Mutating a minibinder against a Sphingosinicella VapC toxin

The starting design is a 75-residue minibinder that lays two helices against its target, a VapC family toxin from a type II toxin-antitoxin system of Sphingosinicella.

Target sequence: MILLDTHVLLWFTLGNQKLGTQARQTIEDAMAQAAIAISVITFWEVSLLVSRRRLDLGATIGDWVSRFRTLEGVVVTDIQTEIAVAAGELPGSIHGDPADRMIIATARTWPCPLLTADRTILDYGAAGHVSAIDARV

Starting design: DLEAARRRLKRAIKRAWDRFERELAASGGGGAAELERAFFREYARLMRELQRVNDLLEDERLRRRRGHHHHHRAA

Backbone model:
């Protein structure tokens, strides 16, 4: 099981070349095994980007979300009380915004690797606080 | 012309999703992985084109501002 952060999901679905070749292959292979996880907080972040006209999905956000929840290769994770509390109690020196904290806490609680290009999260992983994989390779 | 291309791409994206969902429902779960892989490759291609068209529209908007095209006509 591999958790995608919001940017990685968007890079994969939108064909953005910032997503590394190895990362793209990893996502495709994991999807074939129903081993991709996406947090509901990612849908909140996407919704904000669309509402602020920072992102064009080629569809309404409601349709896009509804279709993603029906995919068999993807598990959409809710934010359980345990994850919400864990996000507030993250160890180490990380001051990420609430969405980053929720996604990190999800990866720690499941547990599973988090595929990300965020340097702050990768550094947090190098410090041993989360299993993080670089999406740019 | 760019706006028309944008509308055509959005219709193509909707049709791709609709077709994929019909095929997935018809598969009864067998072959879902291959259907999803094929769909996301097509979806990524269409979205790259949409992003390209959106970038060209934004460039056109910025050139109008720098070329002193201040007027925004009502209707």
């Amino acid at each position: 099981m591999i958790l995608l952060d919001t940017h990685v999901l968007l890079w994969f679905t939108l064909g953005n070349q910032k997503l590394g070749t190895q990362a793209r292959q990893t996502i495709e292979d994991a999807m074939a095994q129903a081993a991709i996880a996406i947090s509901v907080i990612t849908f909140w972040e996407v919704s904000l980007l669309v509402s602020r006209r920072r992102l064009d999905l080629g569809a309404t956000i409601g349709d896009w979300v509804s279709r993603f929840r029906t995919l068999e290769g993807v598990v959409v994770t809710d934010i359980q009380t345990e994850i919400a509390v864990a996000a507030g109690e993250l160890p180490g020196s990380i001051h990420g915004d609430p969405a980053d904290r929720m996604i990190i806490a999800t990866a720690r609680t499941w547990p599973c690797p988090l595929l990300t290009a965020d340097r702050t999260i990768l550094d947090y992983g190098a410090a041993g606080h989360v299993s993080a994989i670089d999406a740019r390779v | 012309d760019l706006e028309a291309a944008r509308r055509r791409l959005k219709r193509a994206i909707k049709r791709a999703w609709d077709r994929f969902e019909r095929e997935l429902a018809a598969s009864g779960g067998g072959g879902a992985a291959e259907l999803e892989r094929a769909f996301f490759r097509e979806y990524a291609r269409l979205m790259r084109e949409l992003q390209r068209v959106n970038d060209l529209l934004e460039d056109e908007r910025l050139r109008r501002r720098r070329g002193h095209h201040h007027h925004h006509r009502a209707a």

The binder's first helix runs past target Asp56, Arg67 and Leu71. Its second sets Phe40 and Tyr43 against a largely hydrophobic patch, with polar contacts to target Glu28 and Asp56 on either side. All structures and changes in binding described here are computed, not measured. Each design is made from the current lead, initially the starting design, and compared with it.

(1) Arg41His replaces a salt bridge partner of target Glu28, and Glu49Gln alters a residue with no steady target contact. The pair is predicted to be harmless, though no improvement, and is not kept. Neither new residue holds a contact, so the bridge appears dispensable in this combination.

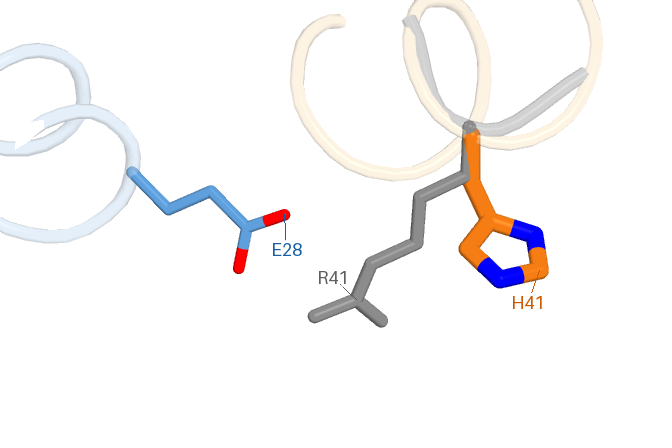
Arg41His near target Glu28, with the old side chain gray, the new one orange and target residues blue, as in all close-ups. Only one of the repeated predictions is pictured each time, with dashes for its possible hydrogen bonds; some don't hold up in repeat predictions, and the text doesn't count them.

(2) Arg48Lys changes a residue resting on target Gly15. Predicted binding hardly moves, and the lead stands. Lysine only grazes target Leu14, Gly15 and Gln17, and binder Phe40 loses touch with target Phe68. Arginine's particular contact here seems to add little.

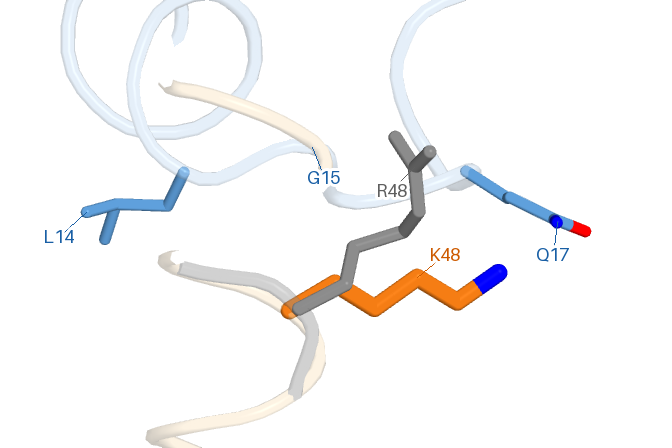
Arg48Lys with target Leu14, Gly15 and Gln17.

(3) Tyr43Phe removes the hydroxyl from a residue that packs on target Thr13 and hydrogen-bonds to target Trp64 and the Leu57 backbone. This is predicted to be very harmful. The ring still meets Thr13, but both hydrogen bonds vanish, which suggests that the site needs a polar tip as well as aromatic bulk.

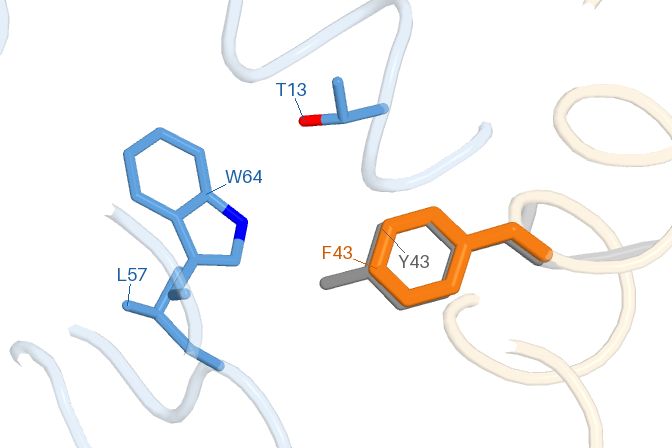
Tyr43Phe with target Thr13, Leu57 and Trp64.

(4) Arg37Glu and Arg41Asn replace both arginines that pair with target Glu28. Together they are predicted to do severe harm. Neither replacement finds a steady contact, probably because an acidic patch now faces a negative charge instead of positive ones.

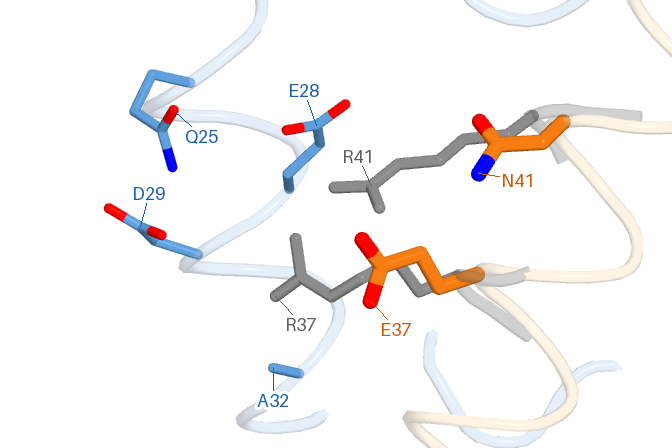
Arg37Glu and Arg41Asn with target Gln25, Glu28, Asp29 and Ala32.

(5) Glu3Lys and Leu24Met alter first-helix residues that have no steady hold on the target. The combination is predicted to be helpful and becomes the current lead. Met24 packs on target Glu72, while Lys3 makes no lasting contact and binder Tyr43 loses its bond to the target Leu57 backbone. Methionine's reach may help, but so may the added positive charge.

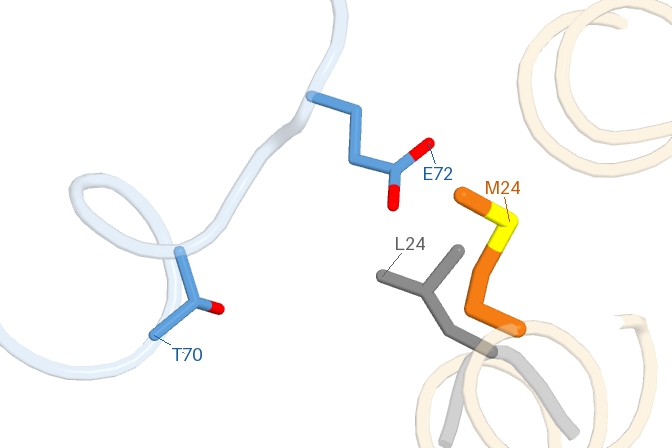
Leu24Met with target Thr70 and Glu72.

(6) Lys10Glu reverses a charge that pairs with target Asp56 and lies against Gly58, while Asp18Leu replaces a partner of target Arg67. The result is predicted to be harmful. Glu10 sits close to Asp56, Leu18 has no steady contact, and binder Lys14 no longer lies near Arg67. Lost salt bridges and repulsion between the acids are plausible causes.

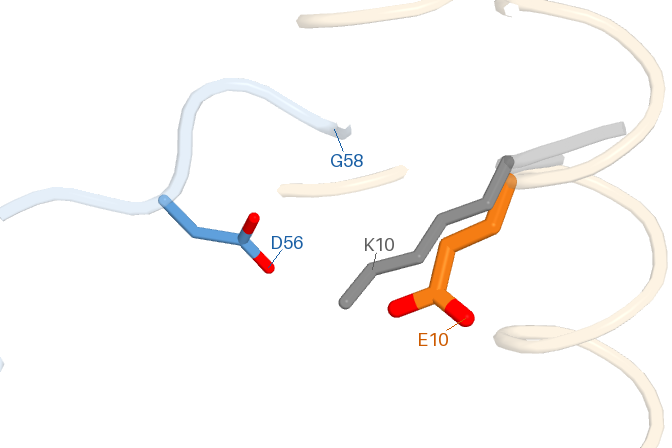
Lys10Glu with target Asp56 and Gly58.

(7) Met24Tyr changes the residue lying on target Glu72, and Arg41Asn removes a bridge to target Glu28. Considerable harm is predicted. Tyr24 packs on Glu72 and hydrogen-bonds to its backbone, binder Glu36 loses its own bond to that backbone, and Asn41 scarcely reaches Glu28. Binder Tyr43 regains its bond to target Leu57, but either mutation could outweigh that.

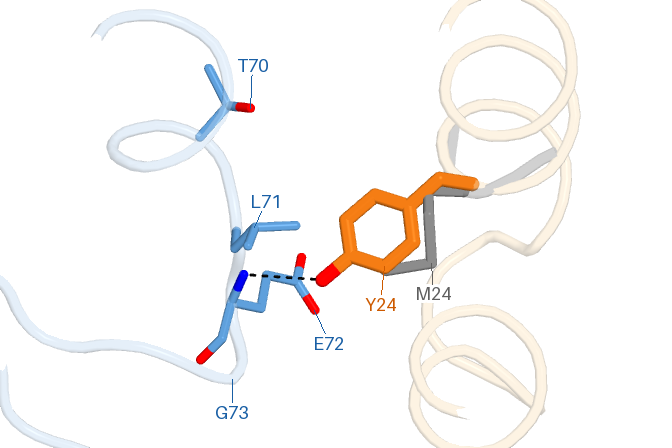
Met24Tyr with target Thr70, Leu71, Glu72 and Gly73.

(8) Met24Val and Arg41Leu place branched hydrophobic residues at the same contacts with target Glu72 and Glu28. This pair is predicted to be strongly harmful. Both merely brush their glutamates, although binder Glu36 gains packing on target Leu71 and Tyr43 again bonds to target Leu57. Valine may be too short, and leucine cannot complement a charge.

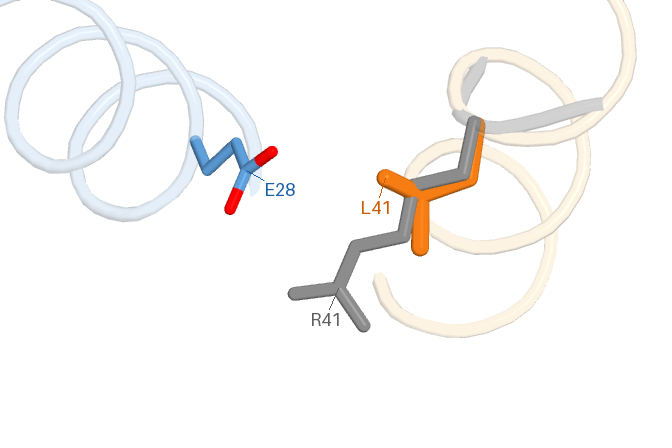
Arg41Leu with target Glu28.

(9) Met47Ser shrinks a residue that packs on target Leu14 and Leu57. The mutation is predicted to be helpful and joins the current lead. Serine keeps only the Leu14 contact, but binder Ile13 now meets target Gly58, and Tyr43 packs on target Leu14 and recovers its Leu57 backbone bond. The smaller side chain probably lets its neighbors settle closer.

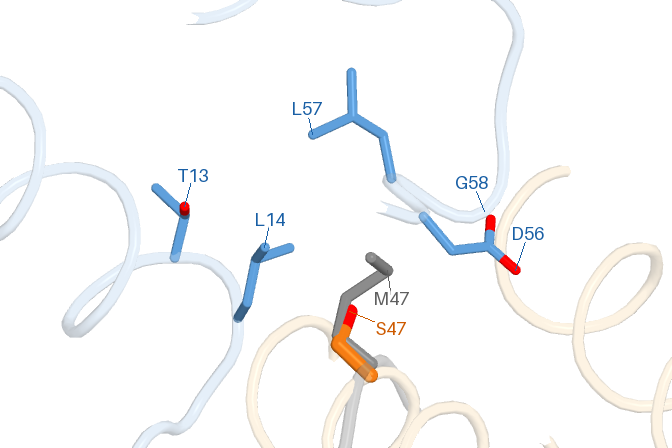
Met47Ser with target Thr13, Leu14, Asp56, Leu57 and Gly58.

(10) Glu36Tyr replaces a residue that packs on target Leu71 and Glu72 and bonds to the backbone of Glu72 and Gly73. It comes with Arg48Ala, at a residue now hydrogen-bonded to target Gln17 and the Gly15 backbone. The predicted effect is harmful. Tyr36 keeps the backbone bonds but packs on target Met31 instead, while Ala48 barely reaches the surface. Either the shifted packing or the lost arginine bonds could be responsible.

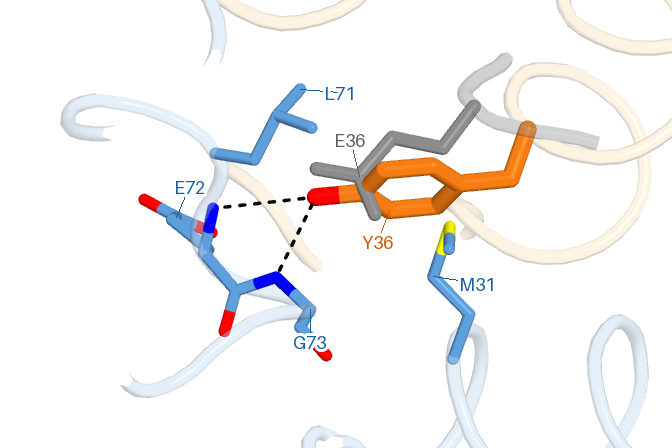
Glu36Tyr with target Met31, Leu71, Glu72 and Gly73.

(11) Gly30Arg alters a loop residue with no steady contact, and Glu36Lys reverses the charge lying against target Leu71, Glu72 and Gly73. The pair is predicted to be helpful, and both mutations enter the current lead. Lys36 forms a salt bridge with Glu72, packs on target Met31 and bonds to the backbone of both, while binder Trp17 gains target Phe68. Charge complementarity is a likely reason, though Arg30 may contribute without a contact.

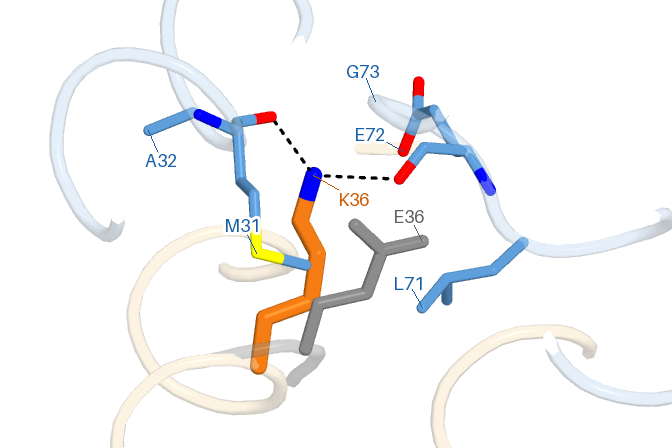
Glu36Lys with target Met31, Ala32, Leu71, Glu72 and Gly73.

(12) Phe20Val shortens a residue lying on target Leu71, and Asn54Asp charges a hydrogen-bond partner of target Asp56. Predicted harm is large. Val20 loses contact, Asp54 presses against a like charge, and binder Lys14 approaches target Arg67. Binder Lys36 also trades its salt bridge for packing on Leu71. Both lost hydrophobic cover and repulsion could contribute.

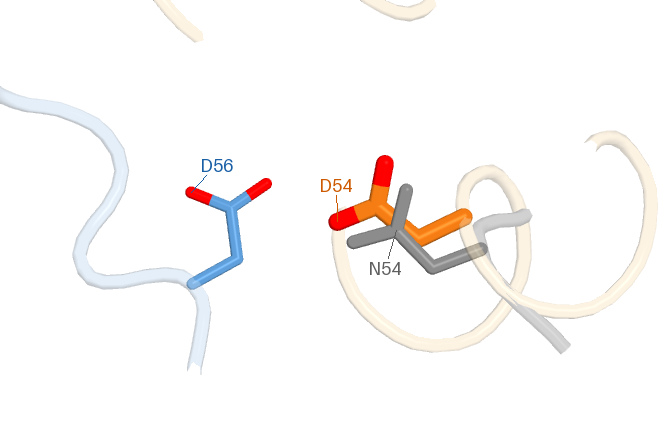
Asn54Asp with target Asp56.

(13) Leu50Ser changes a residue that packs on target Asp56. It is predicted to be markedly harmful. Serine hydrogen-bonds to Asp56, and other contacts form with target Arg54 and Glu72. However, binder Arg37 loses its bridge to target Glu28, and Phe40 leaves target Thr13 and Phe68. Leucine's bulk may keep the whole helix seated.

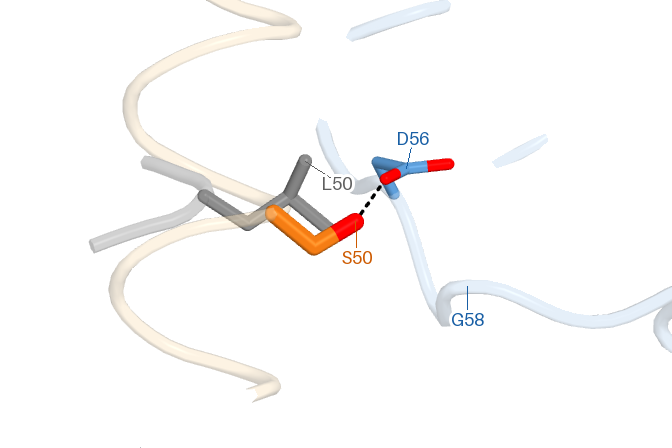
Leu50Ser with target Asp56 and Gly58.

(14) Glu21Ile and Arg37Tyr replace residues that pack on and form salt bridges with target Arg67 and Glu28, respectively. The two are predicted to be very harmful. Ile21 has no steady contact, while Tyr37 lies on target Glu28 and Ala32 and bonds to Asp29. Binder Asp18 and Lys36 lose their bridges too, and Ile13 leaves target Gly58. The new contacts, including a backbone bond from binder Arg48 to target Leu14, apparently cannot replace the charge pairing.

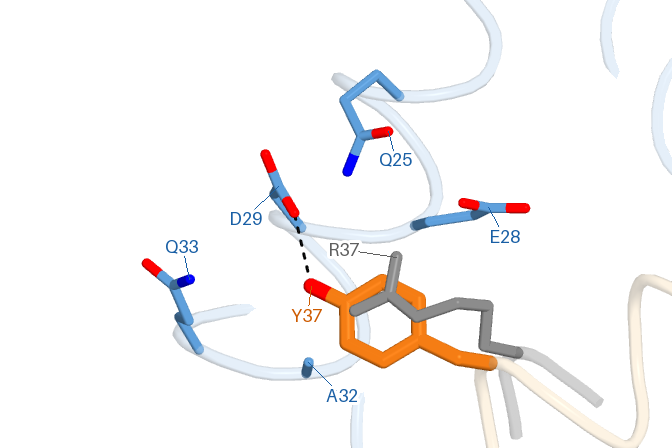
Arg37Tyr with target Gln25, Glu28, Asp29, Ala32 and Gln33.

(15) Phe40Val trims the residue nestled among target Phe12, Thr13, Met31, Phe68 and Leu71. Severe harm is predicted, and the binder can no longer be placed reliably on the target. Valine is presumably too small to fill this hydrophobic site.

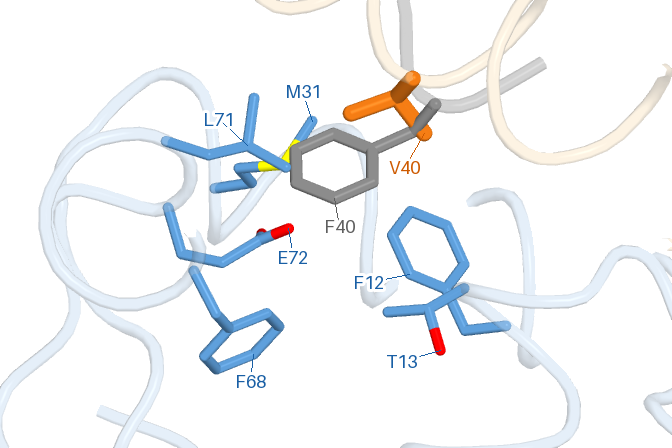
Phe40Val with target Phe12, Thr13, Met31, Phe68, Leu71 and Glu72.

(16) Lys36Arg retains the charge of a residue that pairs with target Glu72, packs on Met31 and bonds to both backbones. The exchange is predicted to be harmful. Only the Met31 packing survives, suggesting that the broad guanidinium group fits less well than lysine's compact amine.

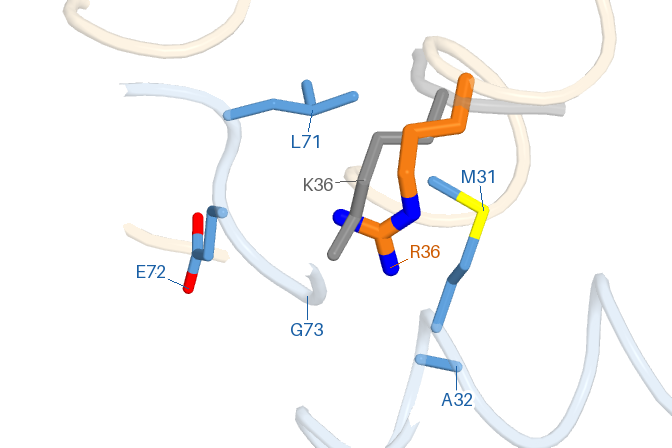
Lys36Arg with target Met31, Ala32, Leu71, Glu72 and Gly73.

(17) Arg41Val replaces a partner of target Glu28, with no accompanying mutation. It is predicted to be highly harmful. Valine makes no steady contact, and binder Ala33 leaves target Ala32. Histidine was tolerated without the bridge in design 1, so lost charge is an incomplete explanation. Valine's poor helix propensity may also matter.

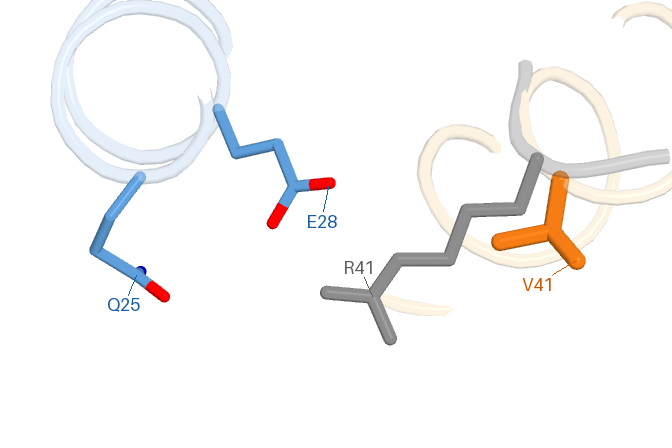
Arg41Val with target Gln25 and Glu28.

(18) Asp18Asn neutralizes a partner of target Arg67, and Ala32Leu enlarges a binder residue that just grazes target Glu72. The pair is predicted to be harmless but brings no clear gain, so it is not kept. Asn18 hydrogen-bonds to Arg67 and Leu32 packs on Glu72, which may make up for the lost salt bridge.

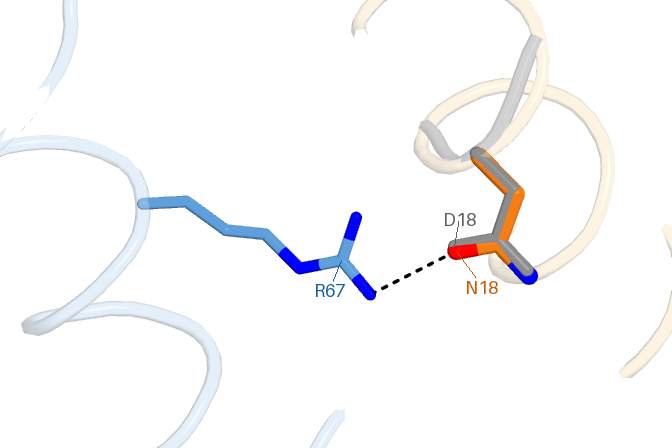
Asp18Asn with target Arg67.

The best overall is design 11, which carries Glu3Lys, Leu24Met, Gly30Arg, Glu36Lys and Met47Ser. It has a confidently modelled interface and is predicted to bind far better than the starting design.

Final design: DLKAARRRLKRAIKRAWDRFEREMAASGGRGAAELKRAFFREYARLSRELQRVNDLLEDERLRRRRGHHHHHRAA

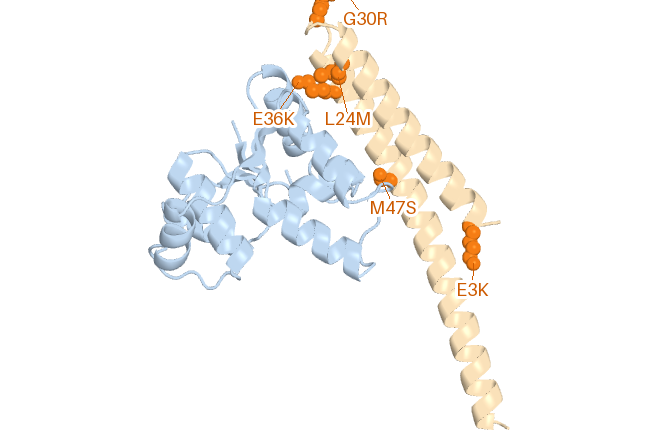
The final complex, with the target pale blue, the binder pale orange and side chains that differ from the start as orange spheres.

The predictions favor a binder anchored by a large aromatic residue, Phe40, in the target's hydrophobic site, with Tyr43 offering its hydroxyl to target Trp64 and the Leu57 backbone. Nearby, binder position 47 does better with serine than methionine, whereas position 50 needs leucine's bulk rather than serine.

Around this core, the predictions favor complementary charges: lysine rather than arginine at 36 for target Glu72, arginines at 37 and 41 for Glu28, Lys10 and neutral Asn54 for Asp56, and Glu21 with a polar residue at 18 for Arg67. Phe20 and Met24 are worth retaining, although the evidence for them, as for several of the charges, comes from paired mutations. The changes to avoid are shrinking the aromatic anchor, removing the tyrosine hydroxyl, placing branched hydrophobic residues at 41, and setting acids opposite target Glu28 or Asp56.